The target is the chloroplastic UV-B-induced protein At3g17800 from Arabidopsis thaliana.

Target sequence: ASSASNDASSGSSPKPIAPLQLQSPAGQFLSQILVSHPHLVPAAVEQQLEQLQTDRDSQGQNKDSASVPGTDIVLYRRIAELKENERRRTLEEILYALVVQKFMEANVSLVPSVSPSSDPSGRVDTWPTKVEKLERLHSPEMYEMIHNHLALILGSRMGDLNSVAQISKLRVGQVYAASVMYGYFLKRVDQRFQLEKTMKILPGGSDESKTSVEQAEGTATYQAAVSSHPEVGAFAGGVSAKGFGSEIKPSRLRSYVMSFDAETLQRYATIRSREAVGIIEKHTEALFGKPEIVITPEGTVDSSKDEQIKISFGGMKRLVLEAVTFGSFLWDVESHVDARYHFVLN

Starting nanobody, numbered sequentially along the chain: EVQLVESGGGLVKPGGSLRLSCAASGFTFSDYAAAWFRQAPGKEREFVSAISSGGSTTYADSVKGRFTISRDNAKNSLYLQMNSLRAEDTAVYYCAAYKLGYLSTYDSWGQGTLVTVSS

Predicted starting complex, target first:
């Protein structure tokens, strides 16, 4: 084949700054700025959003002209669908570029892919295990929740981060994506909590973390979390309730969230835009690969390949902290963009 | 908007053939696995055939050797060639598309097309 013609092997590409490669014209433009002049990304985004607004205004006028009965109504609808799909892709890539820029400002490198290295151990986690920069990006109250999330995922191995597990790559990706969603949720709640704390209008006892009620809630919270995140049990390899009870700490933000009615909780737990959901999926796909699927005769989807990877618990901790931070940044970025170009339906 | 629209159903005599089509729009069809299901009156919906995004096929035992599933990703279309039709093949046939994501399984269903096998 052509392997003998690869005489330019010394020209290996630099490590990418993010796992997802942007395909839209706006995304490719922003990717170049991210590499060369990352401080200019916000201004470049404003320019792209103004262009999107101009395009939307022009398309609205054209729709009115194209509503003449009995002519190319099907063609006009098809063209409008194509333009809407391109606008959505552009917004997704703007959101992603802004999240990547926030990681660069924090001096935190994103993991570029999860694949076996040339390392003799075969482990996928060649990235550093020190996570202080990631931990410091969150309010103290938010970090309390993140710590408990890590305890649920890592179990008794919170204190033995050098241990290595062999586990499904698909399941690690699912935990990563769930952790992105959790970070998005936590940031949304934390912003409300910090405002109410500053205004001294918090519900009773939310700022007091060491009451006996908080100890009981901490145990109940762990049981509820395990029930809602079955992937957590798979990572911990048969989690013991005795071991986890000692590592789950009371949390001020958890107490605050318990004051929400079910409707409010569901609303806060939902990603607001299709574009943000799309970026979580695409980013996670870029890290972990696209699952190969089989439809069972019962109509359910299953993976046709169960690729296993070796990863240390420290490497897993680093991935989960990155995922939560990504979700936290995504909430901020989504809100920022929506204020300038309305696209959120929720 | 995600849409699947079936066509090609109708009345056919036992031993005859029909070709069902399903047109997909509003999503990237090549990323999805796709399937045909059917529902006879008074019965539960049952699996007929599936084709993965990579082209691997699966068939229910009752249709193996008689039905052939195929896809044309350039036309965003799914097909079911039904040969040697029998009275028990009479049903509404549904097109479905599935994507396994990291956050969710994404699925879409058509409205169905009626196939009647009768002399």
């Amino acid at each position: 084949a052509s392997s003998a013609s690869n005489d330019a092997s010394s020209g290996s590409s630099p490590k990418p700054i993010a796992p997802l490669q942007l395909q839209s014209p706006a995304g490719q433009f922003l990717s170049q700025i991210l590499v060369s002049h990352p401080h200019l990304v916000p201004a470049a985004v404003e320019q792209q959003l103004e262009q999107l607004q101009t395009d939307r205004d022009s398309q609205g006028q054209n729709k009115d002209s194209a509503s003449v009965p009995g002519t190319d109504i099907v063609l006009y609808r098809r063209i409008a669908e194509l333009k809407e799909n391109e606008r959505r892709r552009t917004l997704e890539e703007i959101l992603y570029a802004l999240v990547v820029q926030k990681f660069m400002e924090a001096n935190v490198s994103l993991v570029p892919s999860v694949s076996p290295s040339s390392d003799p151990s075969g482990r996928v986690d060649t990235w550093p295990t020190k996570v202080e920069k990631l931990e410091r990006l969150h309010s103290p109250e938010m970090y309390e929740m993140i710590h408990n999330h890590l305890a649920l995922i890592l179990g008794s191995r919170m204190g033995d981060l050098n241990s290595v597990a062999q586990i499904s790559k698909l399941r690690v990706g699912q935990v990563y994506a769930a952790s992105v969603m959790y970070g998005y949720f936590l940031k949304r709640v934390d912003q409300r909590f910090q405002l109410e704390k500053t205004m001294k209008i918090l519900p009773g006892g939310s700022d007091e973390s060491k009451t006996s009620v908080e100890q009981a809630e901490g145990t109940a919270t762990y049981q509820a979390a395990v029930s809602s995140h079955p992937e957590v049990g798979a990572f911990a390899g048969g989690v013991s309730a005795k071991g986890f009870g000692s590592e789950i700490k009371p949390s001020r933000l958890r107490s605050y969230v318990m004051s929400f009615d079910a409707e409010t909780l569901q609303r806060y737990a939902t990603i607001r835009s299709r574009e943000a959901v799309g970026i979580i999926e695409k980013h996670t796909e870029a890290l972990f690969g696209k699952p190969e699927i089989v439809i069972t005769p019962e109509g359910t989807v299953d993976s046709s390949k169960d690729e296993q990877i070796k990863i240390s618990f420290g490497g897993m901790k680093r991935l989960v902290l990155e995922a939560v931070t990504f979700g936290s940044f995504l909430w901020d970025v989504e809100s920022h963009v929506d204020a300038r170009y309305h696209f959120v339906l929720n | 908007e995600v849409q699947l629209v079936e066509s090609g159903g109708g009345l056919v005599k036992p031993g005859g053939s029909l070709r069902l089509s399903c047109a997909a729009s509003g999503f990237t069809f090549s990323d999805y696995a796709a399937a045909w299901f059917r529902q006879a009156p008074g019965k539960e919906r049952e699996f007929v055939s599936a084709i993965s995004s990579g082209g691997s096929t699966t068939y229910a035992d009752s249709v193996k050797g008689r039905f052939t599933i195929s896809r044309d990703n350039a036309k965003n279309s799914l097909y079911l060639q039904m040969n040697s039709l029998r009275a028990e093949d009479t049903a509404v046939y549904y097109c479905a598309a599935y994507k396994l994501g990291y956050l969710s399984t994404y699925d879409s269903w058509g409205q169905g097309t009626l196939v009647t096998v009768s002399s």

All structures and binding outcomes here are computed, not measured.

Trial 1 is Ala34Leu + Ser52Asn + Tyr102His + Tyr106Arg. In the binder's CDR3, Tyr102 nestles among target Leu170, Gly173, Gln174, Thr284, Glu285, Phe288 and Pro291, and Tyr106 hydrogen-bonds to target Glu281. The other two only graze the target. In silico, these changes should lower affinity. Arg106 forms a salt bridge with Glu281, but His102 loses Leu170, Phe288, Pro291 and the hydrogen bonds to the target backbone. The smaller ring probably underfills the pocket.

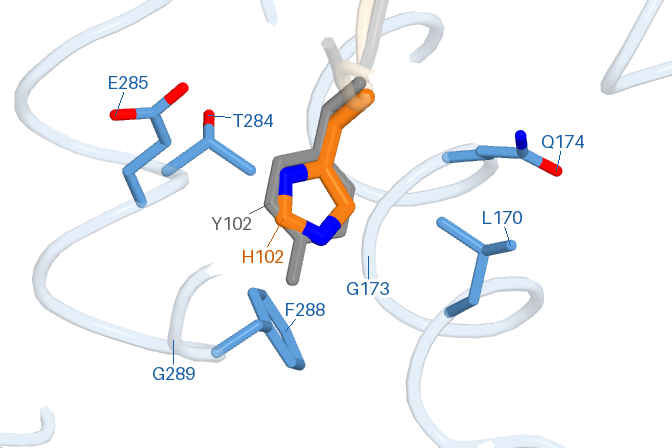
Tyr102His, with the old side chain gray, the new one orange, and target residues including Leu170 and Phe288 blue. Each close-up shows one of several predicted models, with close polar atoms joined by dashes; the text goes by what most predictions agree on, which may be fewer bonds.

Trial 2 is Gly54Arg + Tyr98Phe + Leu100Tyr + Leu103Trp, again on the starting design. Leu103 sits against target Ala177, Met181, Ile280 and Glu281, Leu100 against Pro291 and Ile293, and Tyr98 against Ile295 and Val301. The predicted effect is weaker binding. Although Arg54 pairs with target Glu292, Trp103 loses Ile280 and a backbone hydrogen bond to Glu281, Tyr100 loses Pro291, and Phe98 loses Val301. Large rings may fit the leucine sites poorly.

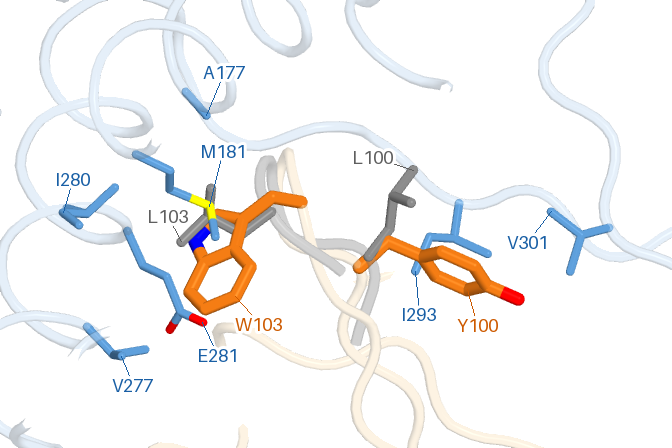
Leu103Trp and Leu100Tyr, with target Met181, Ile280, Glu281 and Ile293.

Trial 3 is Ala35Arg + Ala50Gly + Tyr106Trp + Ser108His. Ala50 rests on target Ile295, which Ala35 only brushes. Tyr106 bonds to target Glu281, and Ser108 has no lasting contact. Carrying these changes, the binder is predicted to bind more strongly, and it becomes the current lead. Arg35 lies along Ile295 and hydrogen-bonds to the backbone of target Gly299, while binder Thr58 bonds to the Ile295 backbone. Trp106 touches Glu281 without a hydrogen bond. A better grip on the target's strands may explain the gain.

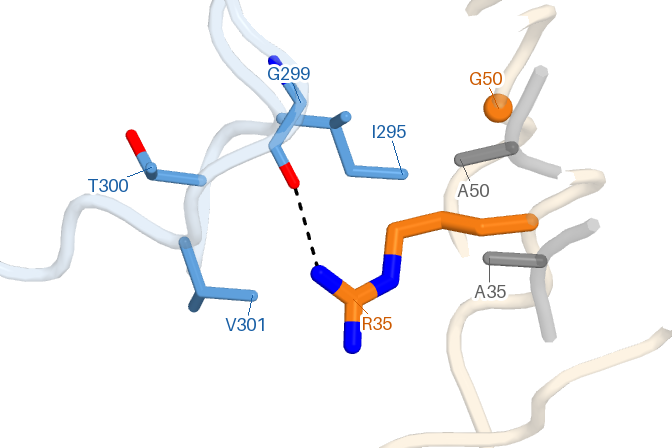
Ala35Arg and Ala50Gly, with target Ile295 and Gly299.

Trial 4 is Gly26Glu + Thr28Asp + Trp106Tyr. Only Trp106 has a steady partner, target Glu281. The way I read the prediction, this is a slight loss for binding. Tyr106 regains its hydrogen bond, Glu26 skims target Asn85, Arg88 and Arg274, and Asp28 finds no partner. These contacts do not explain the loss.

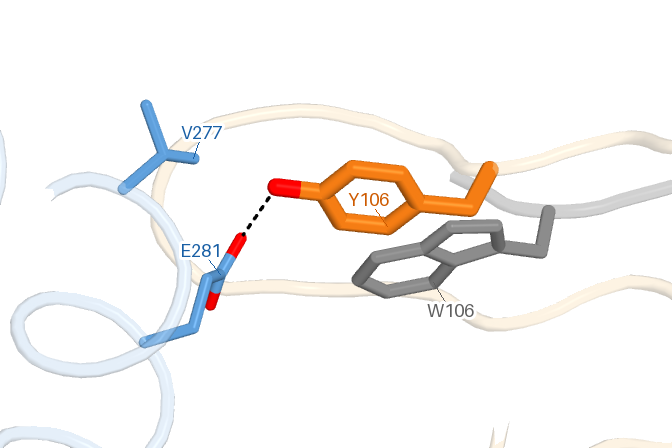
Trp106Tyr, with target Val277 and Glu281.

Trial 5 is Asp31Glu + Tyr102Leu + Leu103Ile. Asp31 pairs with target Lys290, while Tyr102 and Leu103 lie against the target's helices. With these changes, expect a poorer binder than the current lead. Glu31 keeps the salt bridge, but Leu102 loses target Leu170, Gln174 and a hydrogen bond to Gly289, and Ile103 loses Ala177. Both backbone bonds to target Glu281 disappear, as does binder Lys99's bridge to Glu285. As in trial 1, tyrosine's length and hydroxyl seem hard to replace.

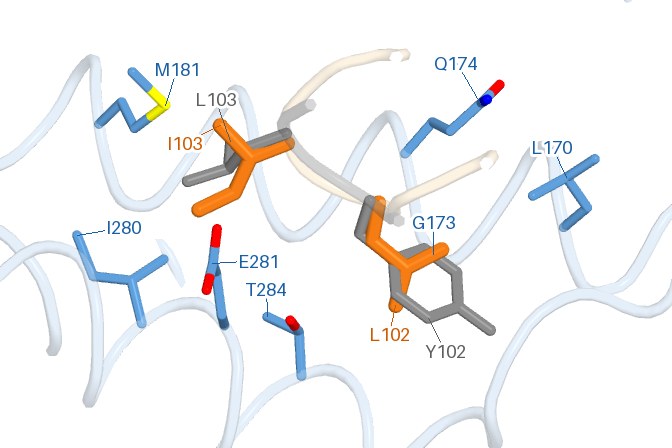
Tyr102Leu and Leu103Ile, with target Leu170, Gln174, Met181 and Ile280.

Trial 6 is Asp31Trp alone, replacing the partner of target Lys290. In silico, it should not alter affinity, and the current lead stays. Trp31 leans on the lysine, so nonpolar contact may make up for the lost salt bridge.

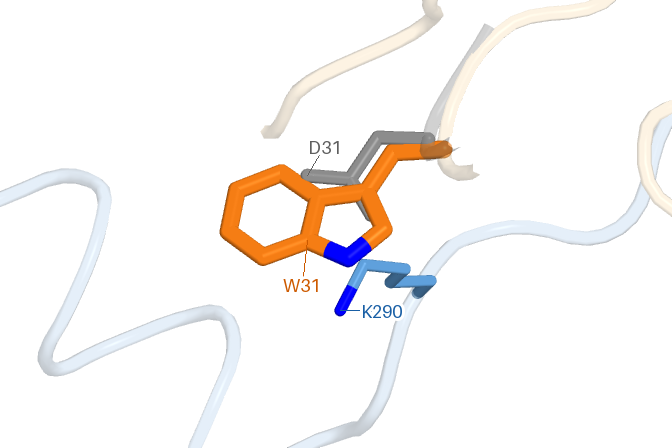
Asp31Trp, with target Lys290.

Trial 7 is Leu103Met + Trp106Tyr. Leu103 touches target Ala177, Met181 and Ile280, and Trp106 touches Glu281. The expected effect is slightly weaker binding. Met103 reaches target Val277 but leaves Ala177, and Tyr106 hardly meets Glu281. Leucine's shape may suit this hydrophobic patch better, though neither change is tested alone.

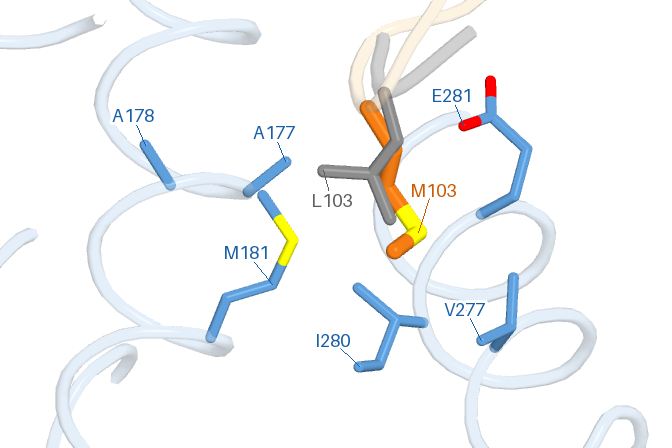
Leu103Met, with target Ala177, Met181, Val277 and Ile280.

Trial 8 is Ser52Thr + Lys99Arg + Thr105Glu + Trp106Tyr. Ser52 grazes target Ile295, Lys99 pairs with target Glu285, Trp106 rests on Glu281, and Thr105 has no steady partner. Carrying these changes, the binder is predicted to be stronger than the current lead and replaces it. Thr52 now presses on Ile295, Arg99 keeps the salt bridge, and Glu105 stays free. Thr52's added methyl or Arg99's broader charged group may be responsible, since Tyr106 makes little contact and also appeared in two slight losses.

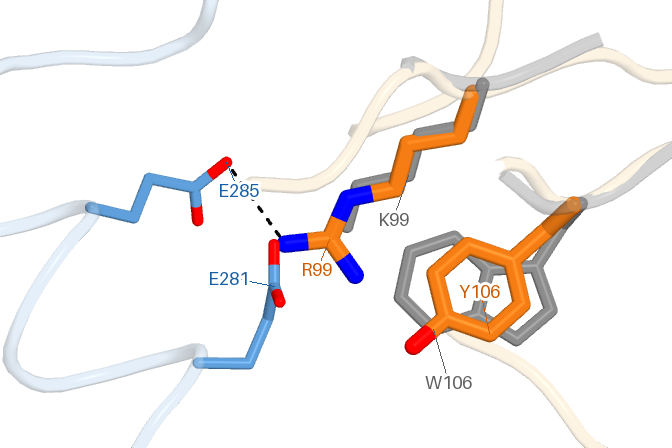
Lys99Arg and Trp106Tyr, with target Glu281 and Glu285.

Trial 9 is Thr52Val + Ala97Thr + Gly101Thr + Glu105Gln. Thr52 contacts target Ile295, Gly101 brushes target Glu281, and the others make no steady contact. The way I see it, this is a slight predicted gain, and all four changes carry forward. Val52 stays on Ile295. Thr101 sits against Glu281 and hydrogen-bonds to it, which may outweigh the loss of the backbone bonds from binder Tyr102 and Leu103 to that glutamate.

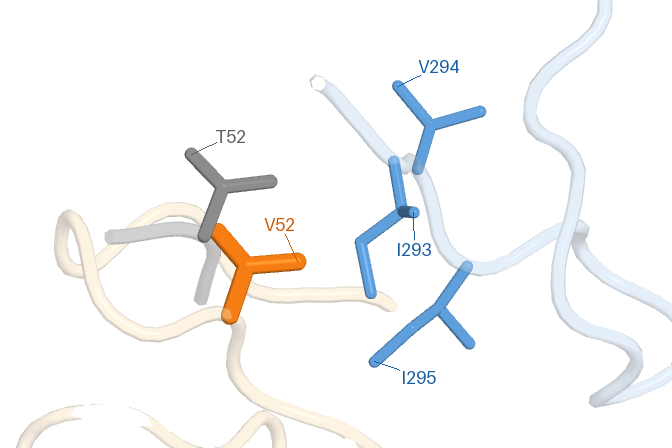
Thr52Val, with target Ile293, Val294 and Ile295.

Trial 10 is Arg35Leu + Val52Thr + Gln105Thr. Arg35 and Val52 both contact target Ile295, Arg35 also bonds to the Gly299 backbone, and Gln105 is free. The prediction: a slightly poorer binder than the current lead. Leu35 and Thr52 both keep Ile295, but leucine's side chain cannot donate the hydrogen bond, a plausible cause.

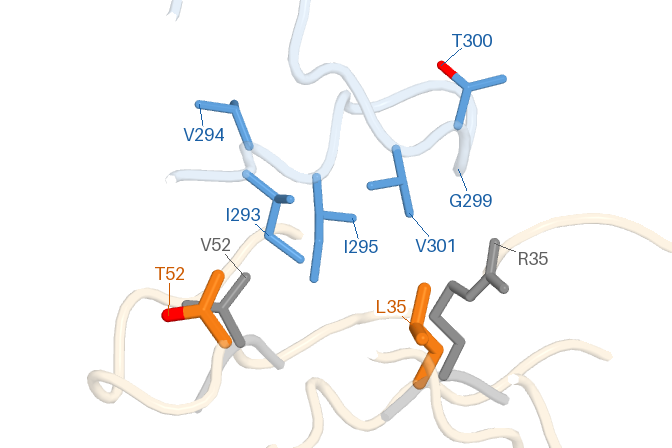
Arg35Leu and Val52Thr, with target Ile295 and Gly299.

Trial 11 is Arg35Trp alone, at the position touching target Ile295 and Gly299. In silico, affinity should not change, so Arg35 stays. Trp35 keeps both contacts, including the hydrogen bond, and adds target Val301. This suggests that the site needs a large side chain with a donor more than it needs a positive charge.

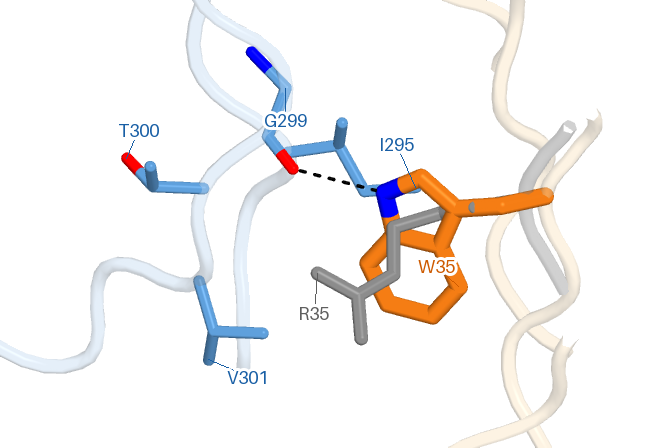
Arg35Trp, with target Ile295, Gly299 and Val301.

Trial 12 is Val52Thr + Ser104Arg + Gln105Glu. Val52 lies on target Ile295, Ser104 skims target Glu281, and Gln105 has no partner. The expected effect is binding that is neither stronger nor weaker, and nothing is kept. Thr52 holds Ile295, Arg104 only grazes target Val277 and Glu281, and Glu105 stays free. The new charges probably lie too far out to matter.

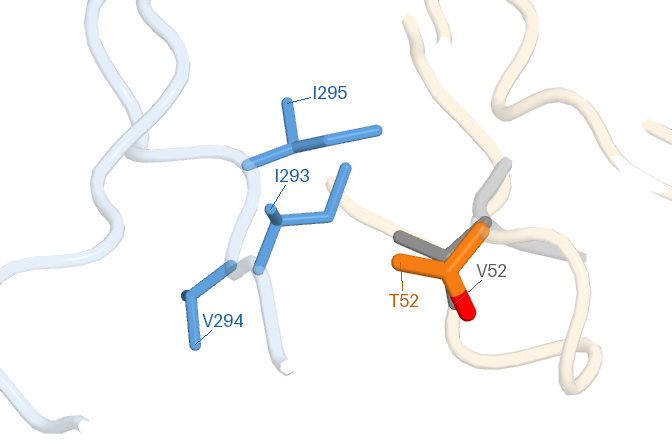
Val52Thr, with target Ile293, Val294 and Ile295.

Trial 13 is Val52Asn + Ser104Arg + Asp107Glu. Of the old residues, only Val52 has a firm contact, with target Ile295. Carrying these changes, the binder is predicted to be no different from the current lead, which stays. Asn52 loosens from Ile295, while Arg104 forms a salt bridge with target Glu231. The effects may cancel, or both may be small.

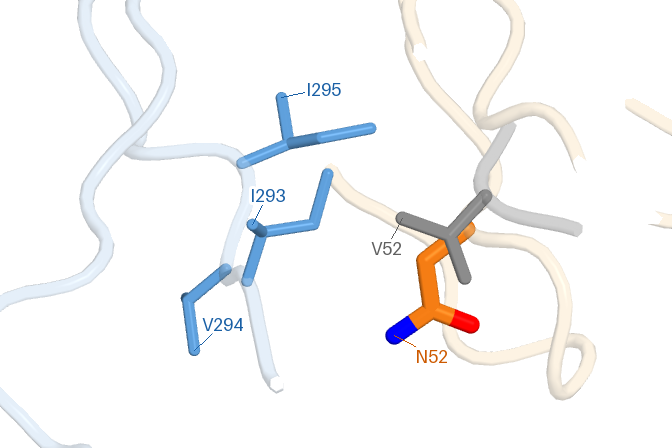
Val52Asn, with target Ile293, Val294 and Ile295.

Trial 14 is Ser30Tyr + Val52Thr + Ser104Lys. Val52 contacts target Ile295, and the two serines touch little or nothing. The prediction: on par with the current lead, which stays. Thr52 keeps Ile295, and the backbone of binder Gly26 bonds to target Glu81. Tyr30 and Lys104 merely brush the target, probably too lightly to help.

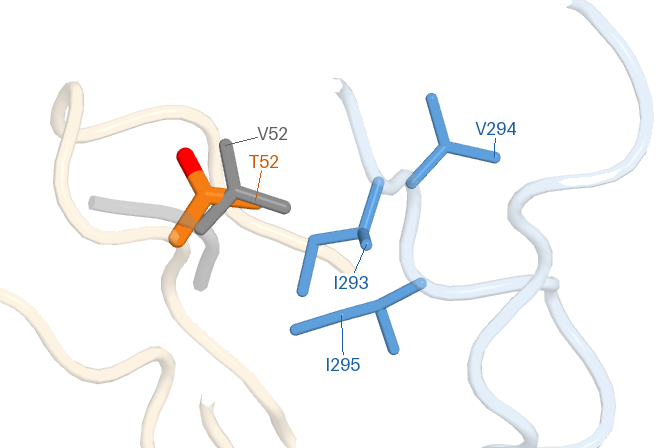
Val52Thr, beside target Ile293 to Ile295.

The best design comes from trial 9 and is predicted to bind far better than the start. It carries Ala35Arg + Ala50Gly + Ser52Val + Ala97Thr + Lys99Arg + Gly101Thr + Thr105Gln + Ser108His.

Final sequence: EVQLVESGGGLVKPGGSLRLSCAASGFTFSDYAARWFRQAPGKEREFVSGIVSGGSTTYADSVKGRFTISRDNAKNSLYLQMNSLRAEDTAVYYCATYRLTYLSQYDHWGQGTLVTVSS

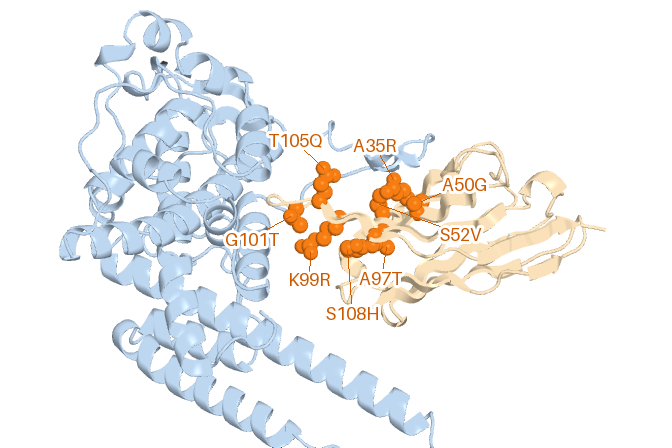
The final complex, with the target pale blue, the binder pale orange, and side chains that differ from the start as orange spheres.

The predictions favor a binder that holds both the target's helices and its strands. On the helices, they favor tyrosine at binder position 102, filling the pocket from target Leu170 to Phe288, and leucine at 103 against target Ala177, Met181 and Ile280. Target Glu285 suits a positive partner at 99, and Glu281 suits hydroxyl donors at 101 and 106. Toward the strands, they favor leucine at 100 on target Pro291 and Ile293, valine or threonine at 52 on Ile295, and a large donor at 35, arginine or tryptophan, that covers Ile295 and bonds to Gly299. Binder Phe47, Thr58 and Tyr98 complete this surface, while positions 31, 104 and 105 appear tolerant.

The predictions disfavor smaller residues at 102, replacements for the leucines at 100 and 103, and loss of the donor at 35. Those changes were all made alongside others, so their individual costs are inferred.